# An antibody Fv against a siderophore-interacting protein

Our starting design is an antibody Fv, and its target is a siderophore-interacting protein C-terminal domain-containing protein from Actinomycetes, possibly just one domain of it. All structures and binding effects here are predictions from a model, not experimental measurements.

The target: MGSKFRLPDPLPSEFIIFGDTASLSAINSLLDAIGDTPARVWLEWQRESDRDIPVHVSDTVTVTWLERINDGQLLREIAEQITCPPGAFAWVGCDGLTTRSIMQTIRGRHALPKTSIKAQAYWK

The starting design: VH: EVQLVESGGGLVQPGGSLRLSCAASGFPILVSVITWVRQAPGKGLEWIGYIRGYNSDTYYASWAKSRSTISRDTSKNTVYLQMGSLRAEDMAVYYCARQPGDGSPGMDAWGQGTTVTVSS VL: AIRMTQSPSSFSASTGDRVTITCQASESIIRRVSWYQQKPGKAPKLLIYYASYLESGVPSRFSGSGSGTDFTLTISSLQPEDFATYYCAQISGKYNYRIVFGGGTKVEIK

Modelled complex:
């Protein structure tokens, strides 16, 4: 569906992005729109060929492809372990359970306010 | 609570080899990039290479590529550096460090280092 | 291959001084620079990442700036615990990136 997501204004210090192949086209649109704002992107793959899908990276964007294991265990563990700098914005577009779990971790463990989080399930 | 502890340093002979361990606690290496850096006495920091915990891909500095192997054991949450054909210039403190995201410009956790001495 | 030229290699300063350290990359590397502090016998400690973002727990007297090829670490008012050696580092490349350290700057007490 069409997204109502609008870029934060002012832009955040960094985007922290979790997704998979279902959300990748939305992620690429976001990456195209953020200019040179830093972003760290984690993407789940289920087939090795998924990693061949282009990601619209710039010099300030890093992308990590991860195998989907145990219904998103790796992505959830990354969300717990990452550093969230002040003023970061989190964008989460995964399956329903993974999206919910990452959102809860970002709000709780990393204390990011709801206004700095966009979380939307892309599949079940 | 994030910690990295290097071990396996000591005295080696020229032409010998080293095998260092980097034991991680407080985070899983499976979702991390672990980097080896060394520092010779009185000198600066020198990157050796790194390993991606999630797929074991490695990448090395050009000078290290032919004689270094970085590996991991996720069940022990440990990364290893093996380097052969040691020379006097390999005498250094060897550090491991964590990158909190692949390609992130910052190593936010470092071990205390392990010292390798190469006898003359 | 990208080289990082760090200057000065050393200098003396007094508590309270404003200190500026520079790193110059041989190619443009837009904000993929970090800064580290190292005290004798200790591991390096991250201060600044992405050229200008302060690592958690680092005092606000530290700041970083720059883009392209020229990067600066500034200590606005030097404290006794800031006498140390400082290193810049940068990441260049995509999947198979390299990490390159500057030569270091030793800040000594005057």

I'll call the heavy chain HC and the light chain LC, and number each sequentially rather than by an antibody scheme.

On the HC side, CDR-H1 rests on a target helix carrying Leu74, Ile78 and Gln81. CDR-H2 and CDR-H3 lie against a target strand bearing Thr62, Thr64 and Leu66. The LC covers the loop leading into that strand, at Asp59 and Thr60, and a patch made of the target's Ser13, Glu14, Pro38 and Pro85. Each step is built on the current lead, the best design so far, and compared with it.

## The helix and the strand

We begin with HC Val31Trp/Gly103Asn. HC Val31 sits against the target's Leu74 and Ile78, while HC Gly103 only grazes its Thr62. Binding is evaluated for the pair, and the prediction is that it suffers badly. The model cannot place the variant reliably. Tryptophan may be too bulky for the helix surface, or the loop may need glycine's flexibility. We keep the starting design.

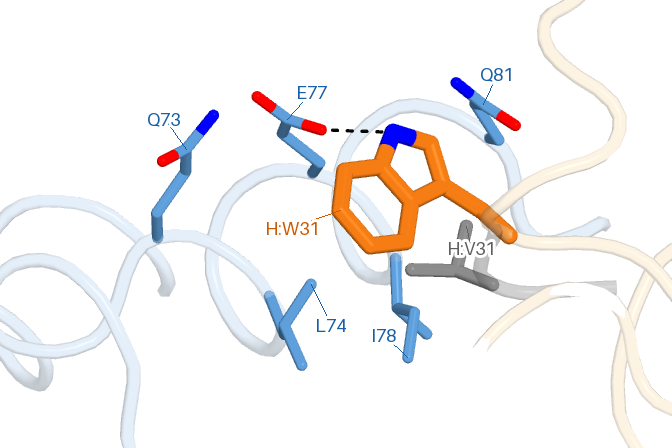
HC Val31Trp beside the target's Leu74, Glu77 and Ile78, with the old side chain gray, the new one orange and target residues blue. Dashes in these pictures mark polar contacts in a single prediction; a bond that most other predictions lack is treated as absent in the text.

Next is HC Tyr54Glu, replacing a ring that lies across the target's Thr64 and Leu66. As far as predicted binding goes, this is strongly detrimental. No dependable pose emerges. Threonine's methyl group and leucine offer a largely nonpolar surface, which probably gives a carboxylate little in return for shedding its water.

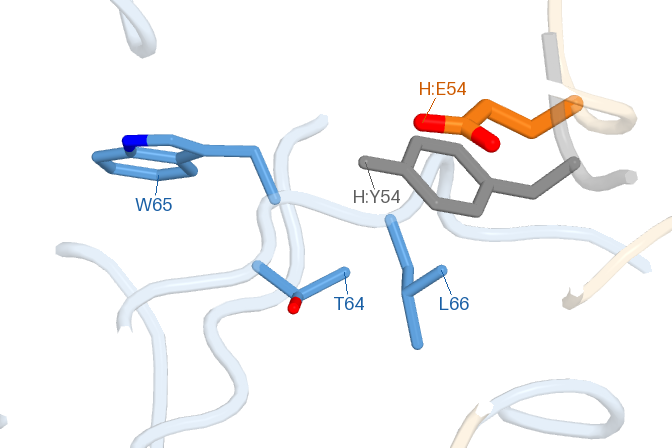
HC Tyr54Glu near the target's Thr64, Trp65 and Leu66.

## The Pro38 patch and the strand

LC Tyr50Arg changes a residue that leans on the target's Glu14 and Pro38. If I had to sum up the prediction in a word, it'd be worse. The binding arrangement becomes uncertain. Aromatic rings stack well on proline, and a flexible, charged arginine may be a poor substitute, even with a glutamate nearby.

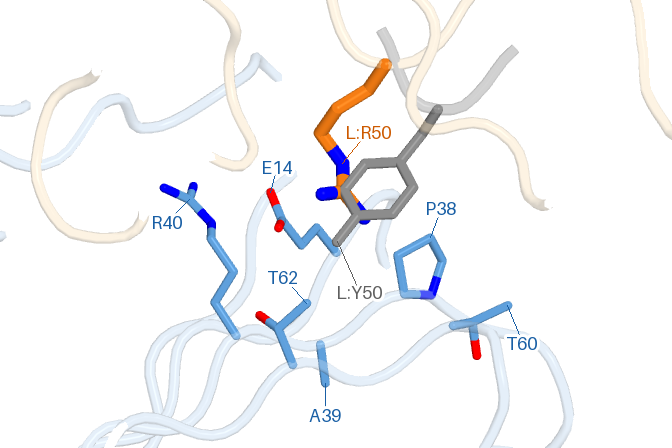
LC Tyr50Arg among the target's Glu14, Pro38 and Arg40.

Now take HC Tyr54Gln/Ser104Arg. The tyrosine covers the target's Thr64 and Leu66, and the serine just brushes its Arg40. This pair greatly weakens predicted binding, and the model settles on no pose. Losing the ring could be enough, though putting an arginine near the target's own could also hurt.

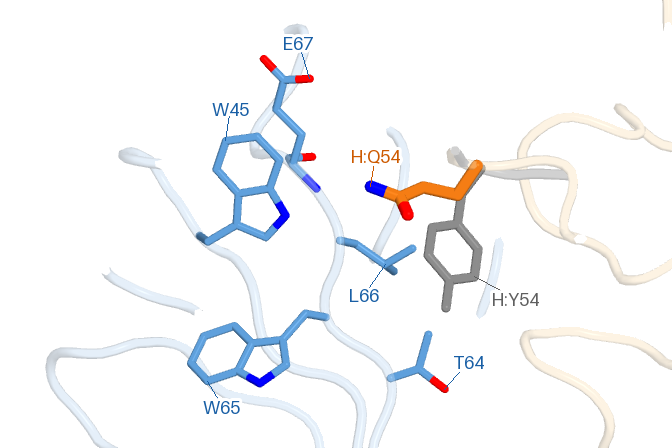
HC Tyr54Gln near the target's Thr64, Trp65 and Leu66.

HC Tyr54Glu then returns with LC Tyr53Val, so we alter both the ring over the target's Thr64 and Leu66 and the ring beside its Ser13. The model's call: worse. The drop is smaller than with the glutamate alone, but neither variant has a trustworthy pose, so the contacts cannot explain the difference.

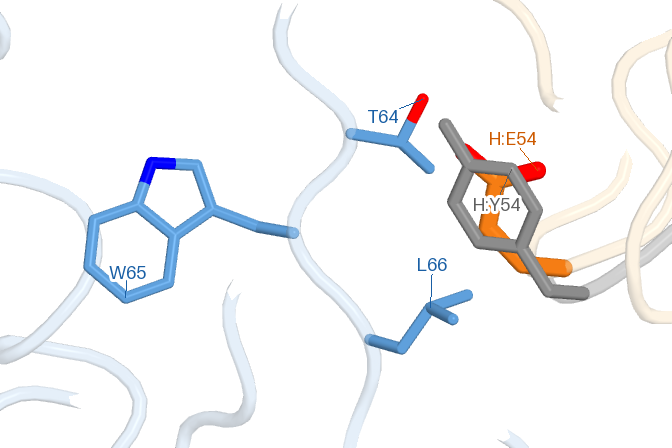
HC Tyr54Glu with the target's Thr64, Trp65 and Leu66.

## The margins and CDR-H3

In HC Phe27Tyr/LC Tyr53Pro, the phenylalanine hardly reaches the target's Gln81, and the tyrosine rests on its Ser13. Predicted binding deteriorates against the current lead, and the Fv's placement is unclear. Proline removes a broad side chain and constrains the backbone, which might disturb CDR-L2, but we cannot separate the two substitutions.

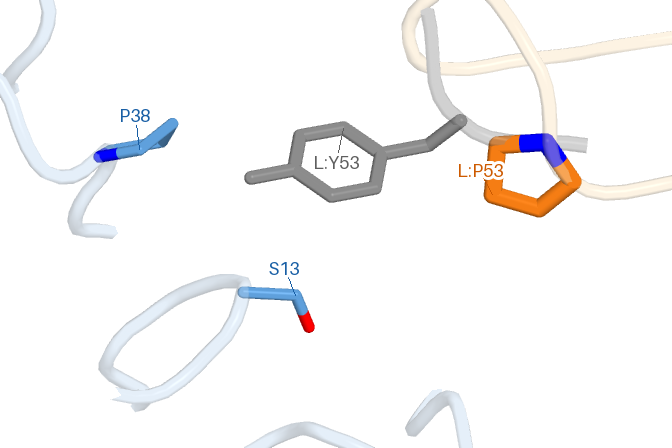
LC Tyr53Pro beside the target's Ser13 and Pro38.

Next comes HC Tyr54Gln/Ser104Thr, again changing the ring on the target's Thr64 and Leu66 and the serine at the edge of its Arg40. When binding is computed, it falls a long way, with no reliable pose. Serine to threonine is a mild change, so suspicion rests on the polar replacement at HC 54. The starting design is still our lead.

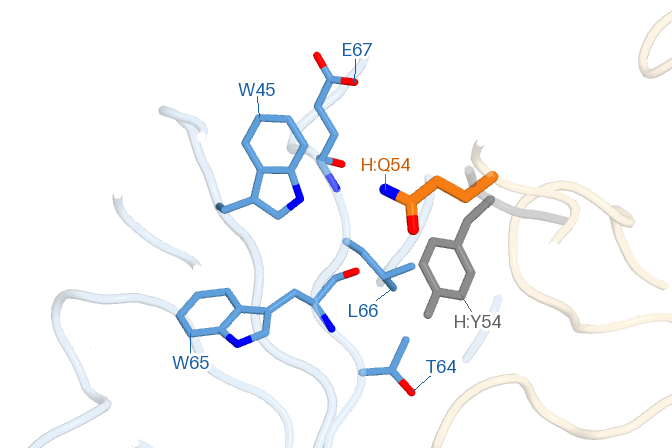
HC Tyr54Gln with the target's Thr64, Trp65 and Leu66.

HC Pro28Thr/Pro100Leu replaces two prolines. The first rests on the target's Gln81, and the second only skims its Arg40, Ile82 and Thr83. For predicted binding, the pair is beneficial, and it becomes the current lead.

HC Thr28 now lies against the target's Glu77 and makes a backbone hydrogen bond to Gln81. HC Leu100 meets the target's Thr83 and makes a backbone hydrogen bond to Arg40, although HC Asp102 loses its packing against Thr64. Replacing proline frees a backbone NH and relaxes the loop, which may help at either site.

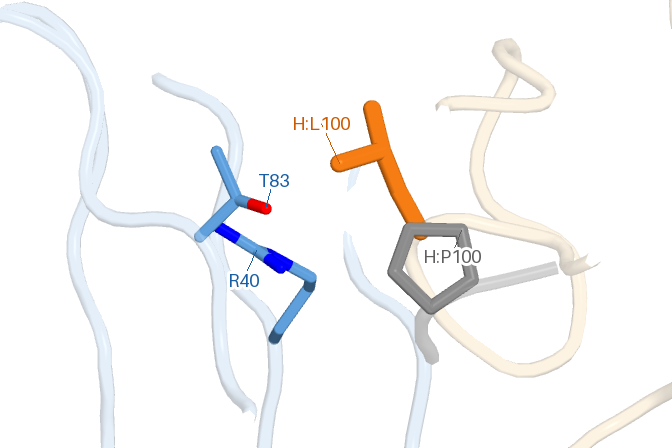
HC Pro100Leu beside the target's Arg40 and Thr83.

## The Asp59 loop and its neighbors

LC Arg32Tyr changes an arginine that makes only glancing contact with the target's Asp59. In a couple of words, the prediction is much better, and we carry it forward.

The tyrosine hydrogen-bonds to the backbone of the target's Asp59 and lays its ring on Thr62. A rigid ring with a polar tip seems to suit this spot better than a loosely placed opposite charge. The whole pose shifts, too. The target's Gln81 gains hydrogen bonds from HC Arg98 and the HC Gly26 backbone, plus contact with HC Leu100, while losing its bonds to HC Thr28 and Ser32. The bond between HC Asp108 and the target's Thr83 also goes.

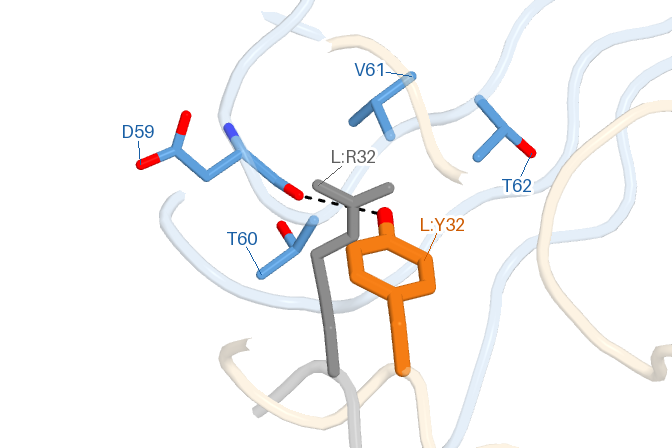
LC Arg32Tyr along the target's Asp59, Thr60, Val61 and Thr62.

From there we try HC Asp102Ser/LC Tyr53Arg. The aspartate lightly touches the target's Thr62 and Thr64. The tyrosine now hydrogen-bonds to the target's Ser13 backbone and lies against Glu14 and Pro85. The pair sharply weakens modelled binding and leaves the pose unresolved. Losing such a well-connected ring is a plausible cause, though the serine may contribute.

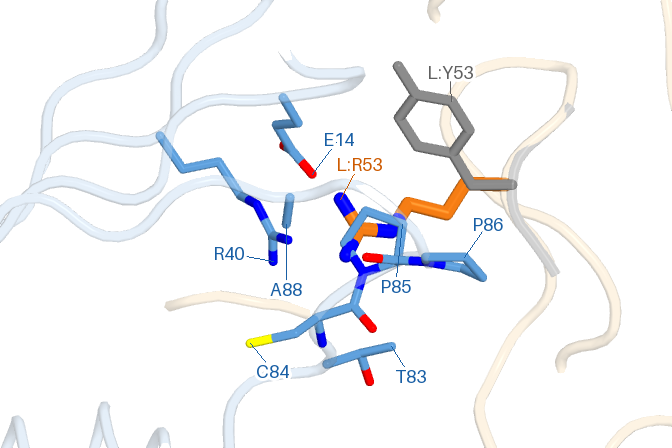
LC Tyr53Arg, overlaid on the earlier design's pose, near the target's Glu14, Arg40 and Pro85.

LC Tyr32Asn/Tyr50His changes the ring that bridges the target's Asp59 and Thr62, along with the one on its Pro38. The computed verdict: far worse. No convincing complex forms in the model. Both replacements can hydrogen-bond, but they are shorter and may be unable to reach or cover the same surfaces.

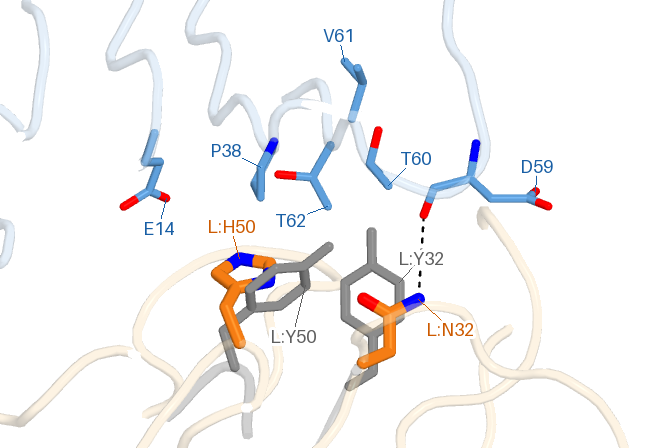
LC Tyr32Asn/Tyr50His near the target's Pro38, Asp59 and Thr62.

## Gln81 and Thr62

In HC Phe27Leu/Arg98Leu, the phenylalanine sits at the fringe of the target's Glu77 and Gln81, and the arginine hydrogen-bonds to Gln81. Expected binding falls far below the current lead's.

HC Leu27 does touch the target's Gln81, but HC Leu98 finds no lasting partner, and the HC Gly26 bond disappears. Farther away, LC Tyr32 loses contact with the target's Thr62, and LC Tyr53 with Glu14. Hydrogen bonds around that glutamine may help seat the whole Fv.

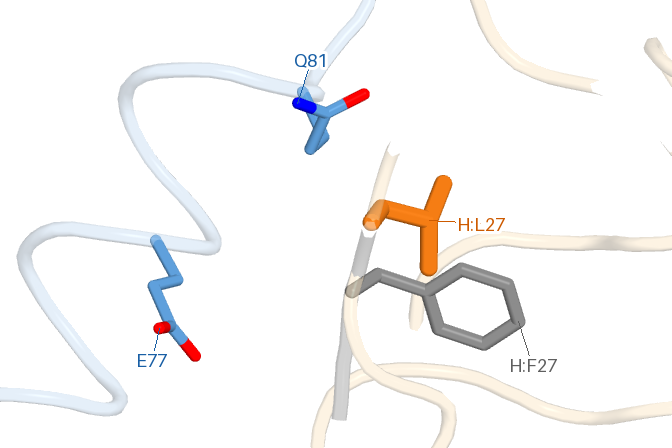
HC Phe27Leu beside the target's Glu77 and Gln81.

LC Tyr32Leu, on its own, replaces the ring that bonds to the target's Asp59 backbone and covers Thr62. Evaluated in the model, it hurts binding severely, and no clear pose survives. Leucine has neither the flat face nor the hydroxyl, so a hydrophobic side chain alone appears insufficient.

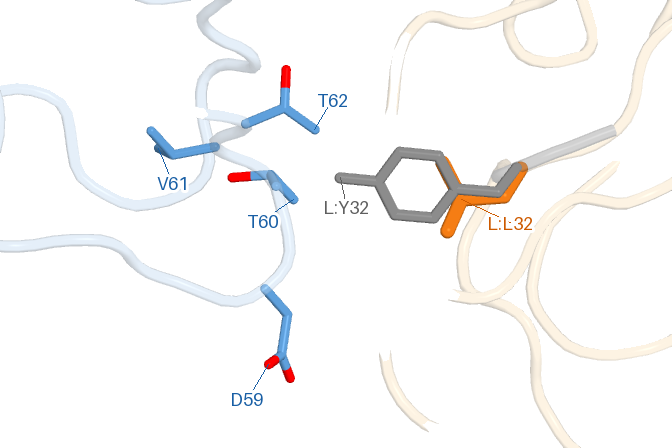
LC Tyr32Leu, overlaid on the earlier design's pose, near the target's Asp59 and Thr62.

Then we have HC Leu100Ile/LC Tyr50Arg. The leucine nestles against the target's Gln81 and Ile82, and the tyrosine against its Pro38. In terms of predicted binding, this is highly detrimental.

HC Ile100 keeps only the Gln81 contact. LC Arg50 forms a salt bridge with the target's Glu14, but leaves Pro38 and comes close to the positive Arg40. LC Tyr32 also loses its bond to the target's Asp59, LC Tyr53 its contact with Glu14, and LC Lys94 its contact with Val57. One salt bridge apparently cannot pay for all that.

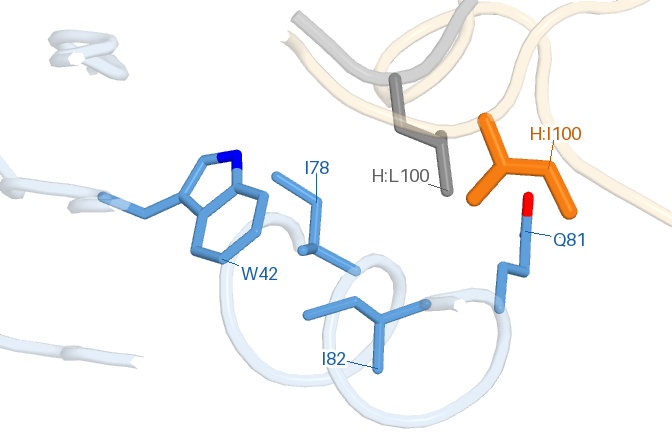
HC Leu100Ile among the target's Trp42, Ile78, Gln81 and Ile82.

## The helix face and the adjoining strand

HC Leu30Phe/Arg98Tyr alters the leucine on the target's Leu74 and the arginine bonded to its Gln81. Put briefly, the prediction is much worse, with no secure placement of the Fv. Phenylalanine may crowd the helix, and tyrosine may not reproduce arginine's hydrogen bond.

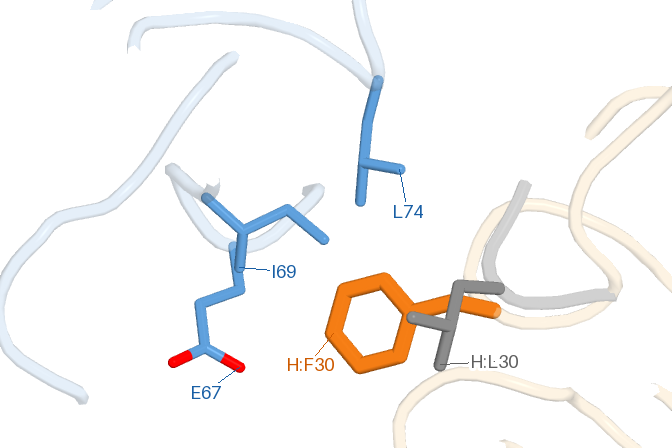
HC Leu30Phe, overlaid on the earlier design's pose, near the target's Glu67, Ile69 and Leu74.

In HC Phe27Tyr/Gly101Val, both original residues make only faint contact: the phenylalanine with the target's Glu77 and Gln81, the glycine with its Trp42 and Thr64. The pair weakens predicted binding.

Yet HC Tyr27 now meets the target's Gln81, and HC Val101 both touches Thr64 and makes a backbone hydrogen bond to it. Only the contact between LC Lys94 and the target's Val57 is lost, so the contacts don't readily explain the result. Our lead stays as it is.

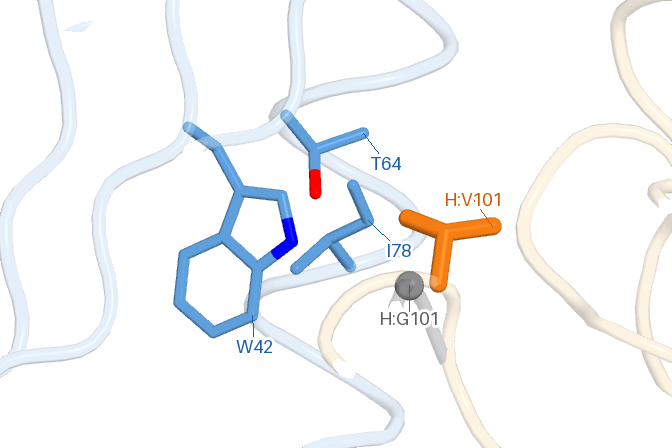
HC Gly101Val among the target's Trp42, Thr64 and Ile78.

HC Val31Ile/Tyr54Phe changes the valine against the target's Leu74, Glu77 and Ile78, and the tyrosine over its Thr64 and Leu66. Predicted binding improves over the current lead, and we keep both substitutions.

The new residues touch the same partners as the old. Isoleucine's extra carbon may fill the space more snugly, and phenylalanine keeps the ring while dropping a hydroxyl that this patch may not need. Either or both could account for the gain.

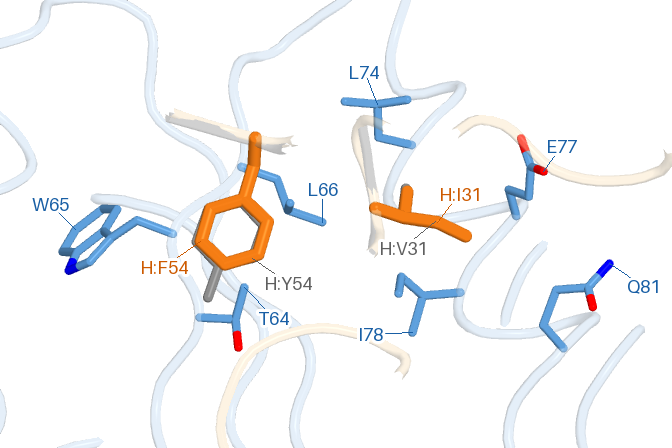
HC Val31Ile/Tyr54Phe against the target's Thr64, Leu66, Leu74, Glu77 and Ile78.

## The whole interface

The best design overall carries HC Pro28Thr/Val31Ile/Tyr54Phe/Pro100Leu and LC Arg32Tyr. It is predicted to bind far better than the starting design, and the model is confident about its interface.

Its sequence: VH: EVQLVESGGGLVQPGGSLRLSCAASGFTILISVITWVRQAPGKGLEWIGYIRGFNSDTYYASWAKSRSTISRDTSKNTVYLQMGSLRAEDMAVYYCARQLGDGSPGMDAWGQGTTVTVSS VL: AIRMTQSPSSFSASTGDRVTITCQASESIIRYVSWYQQKPGKAPKLLIYYASYLESGVPSRFSGSGSGTDFTLTISSLQPEDFATYYCAQISGKYNYRIVFGGGTKVEIK

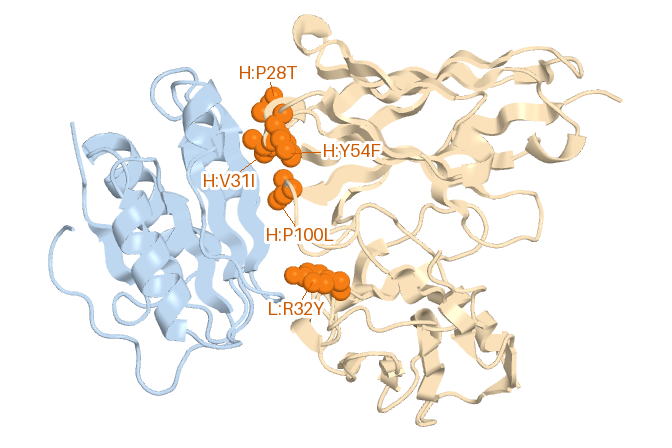
The final complex, with the target pale blue, the binder pale orange and side chains that differ from the start as orange spheres.

So what does this target want? The predictions favor medium-sized aliphatic side chains on its helix, with HC Leu30 and Ile31 around Leu74 and Ile78, and HC Leu100 at Gln81 and Ile82. They favor hydrogen bonds there too, from HC Arg98 and the Gly26 backbone to the target's Gln81, and from the HC Thr28 backbone to its Glu77.

Elsewhere they favor aromatic rings. HC Phe54 covers the target's Thr64 and Leu66, LC Tyr50 its Pro38, and LC Tyr53 its Ser13, Glu14 and Pro85. The clearest single gain is LC Tyr32, which offers a ring to the target's Thr62 and a hydrogen bond to its Asp59 backbone.

The predictions argue against trading those rings for charged or smaller side chains, even where a salt bridge looks available. With less certainty, because the changes came in pairs, they also discourage bulky aromatics at HC 30 and 31 and the removal of HC Arg98.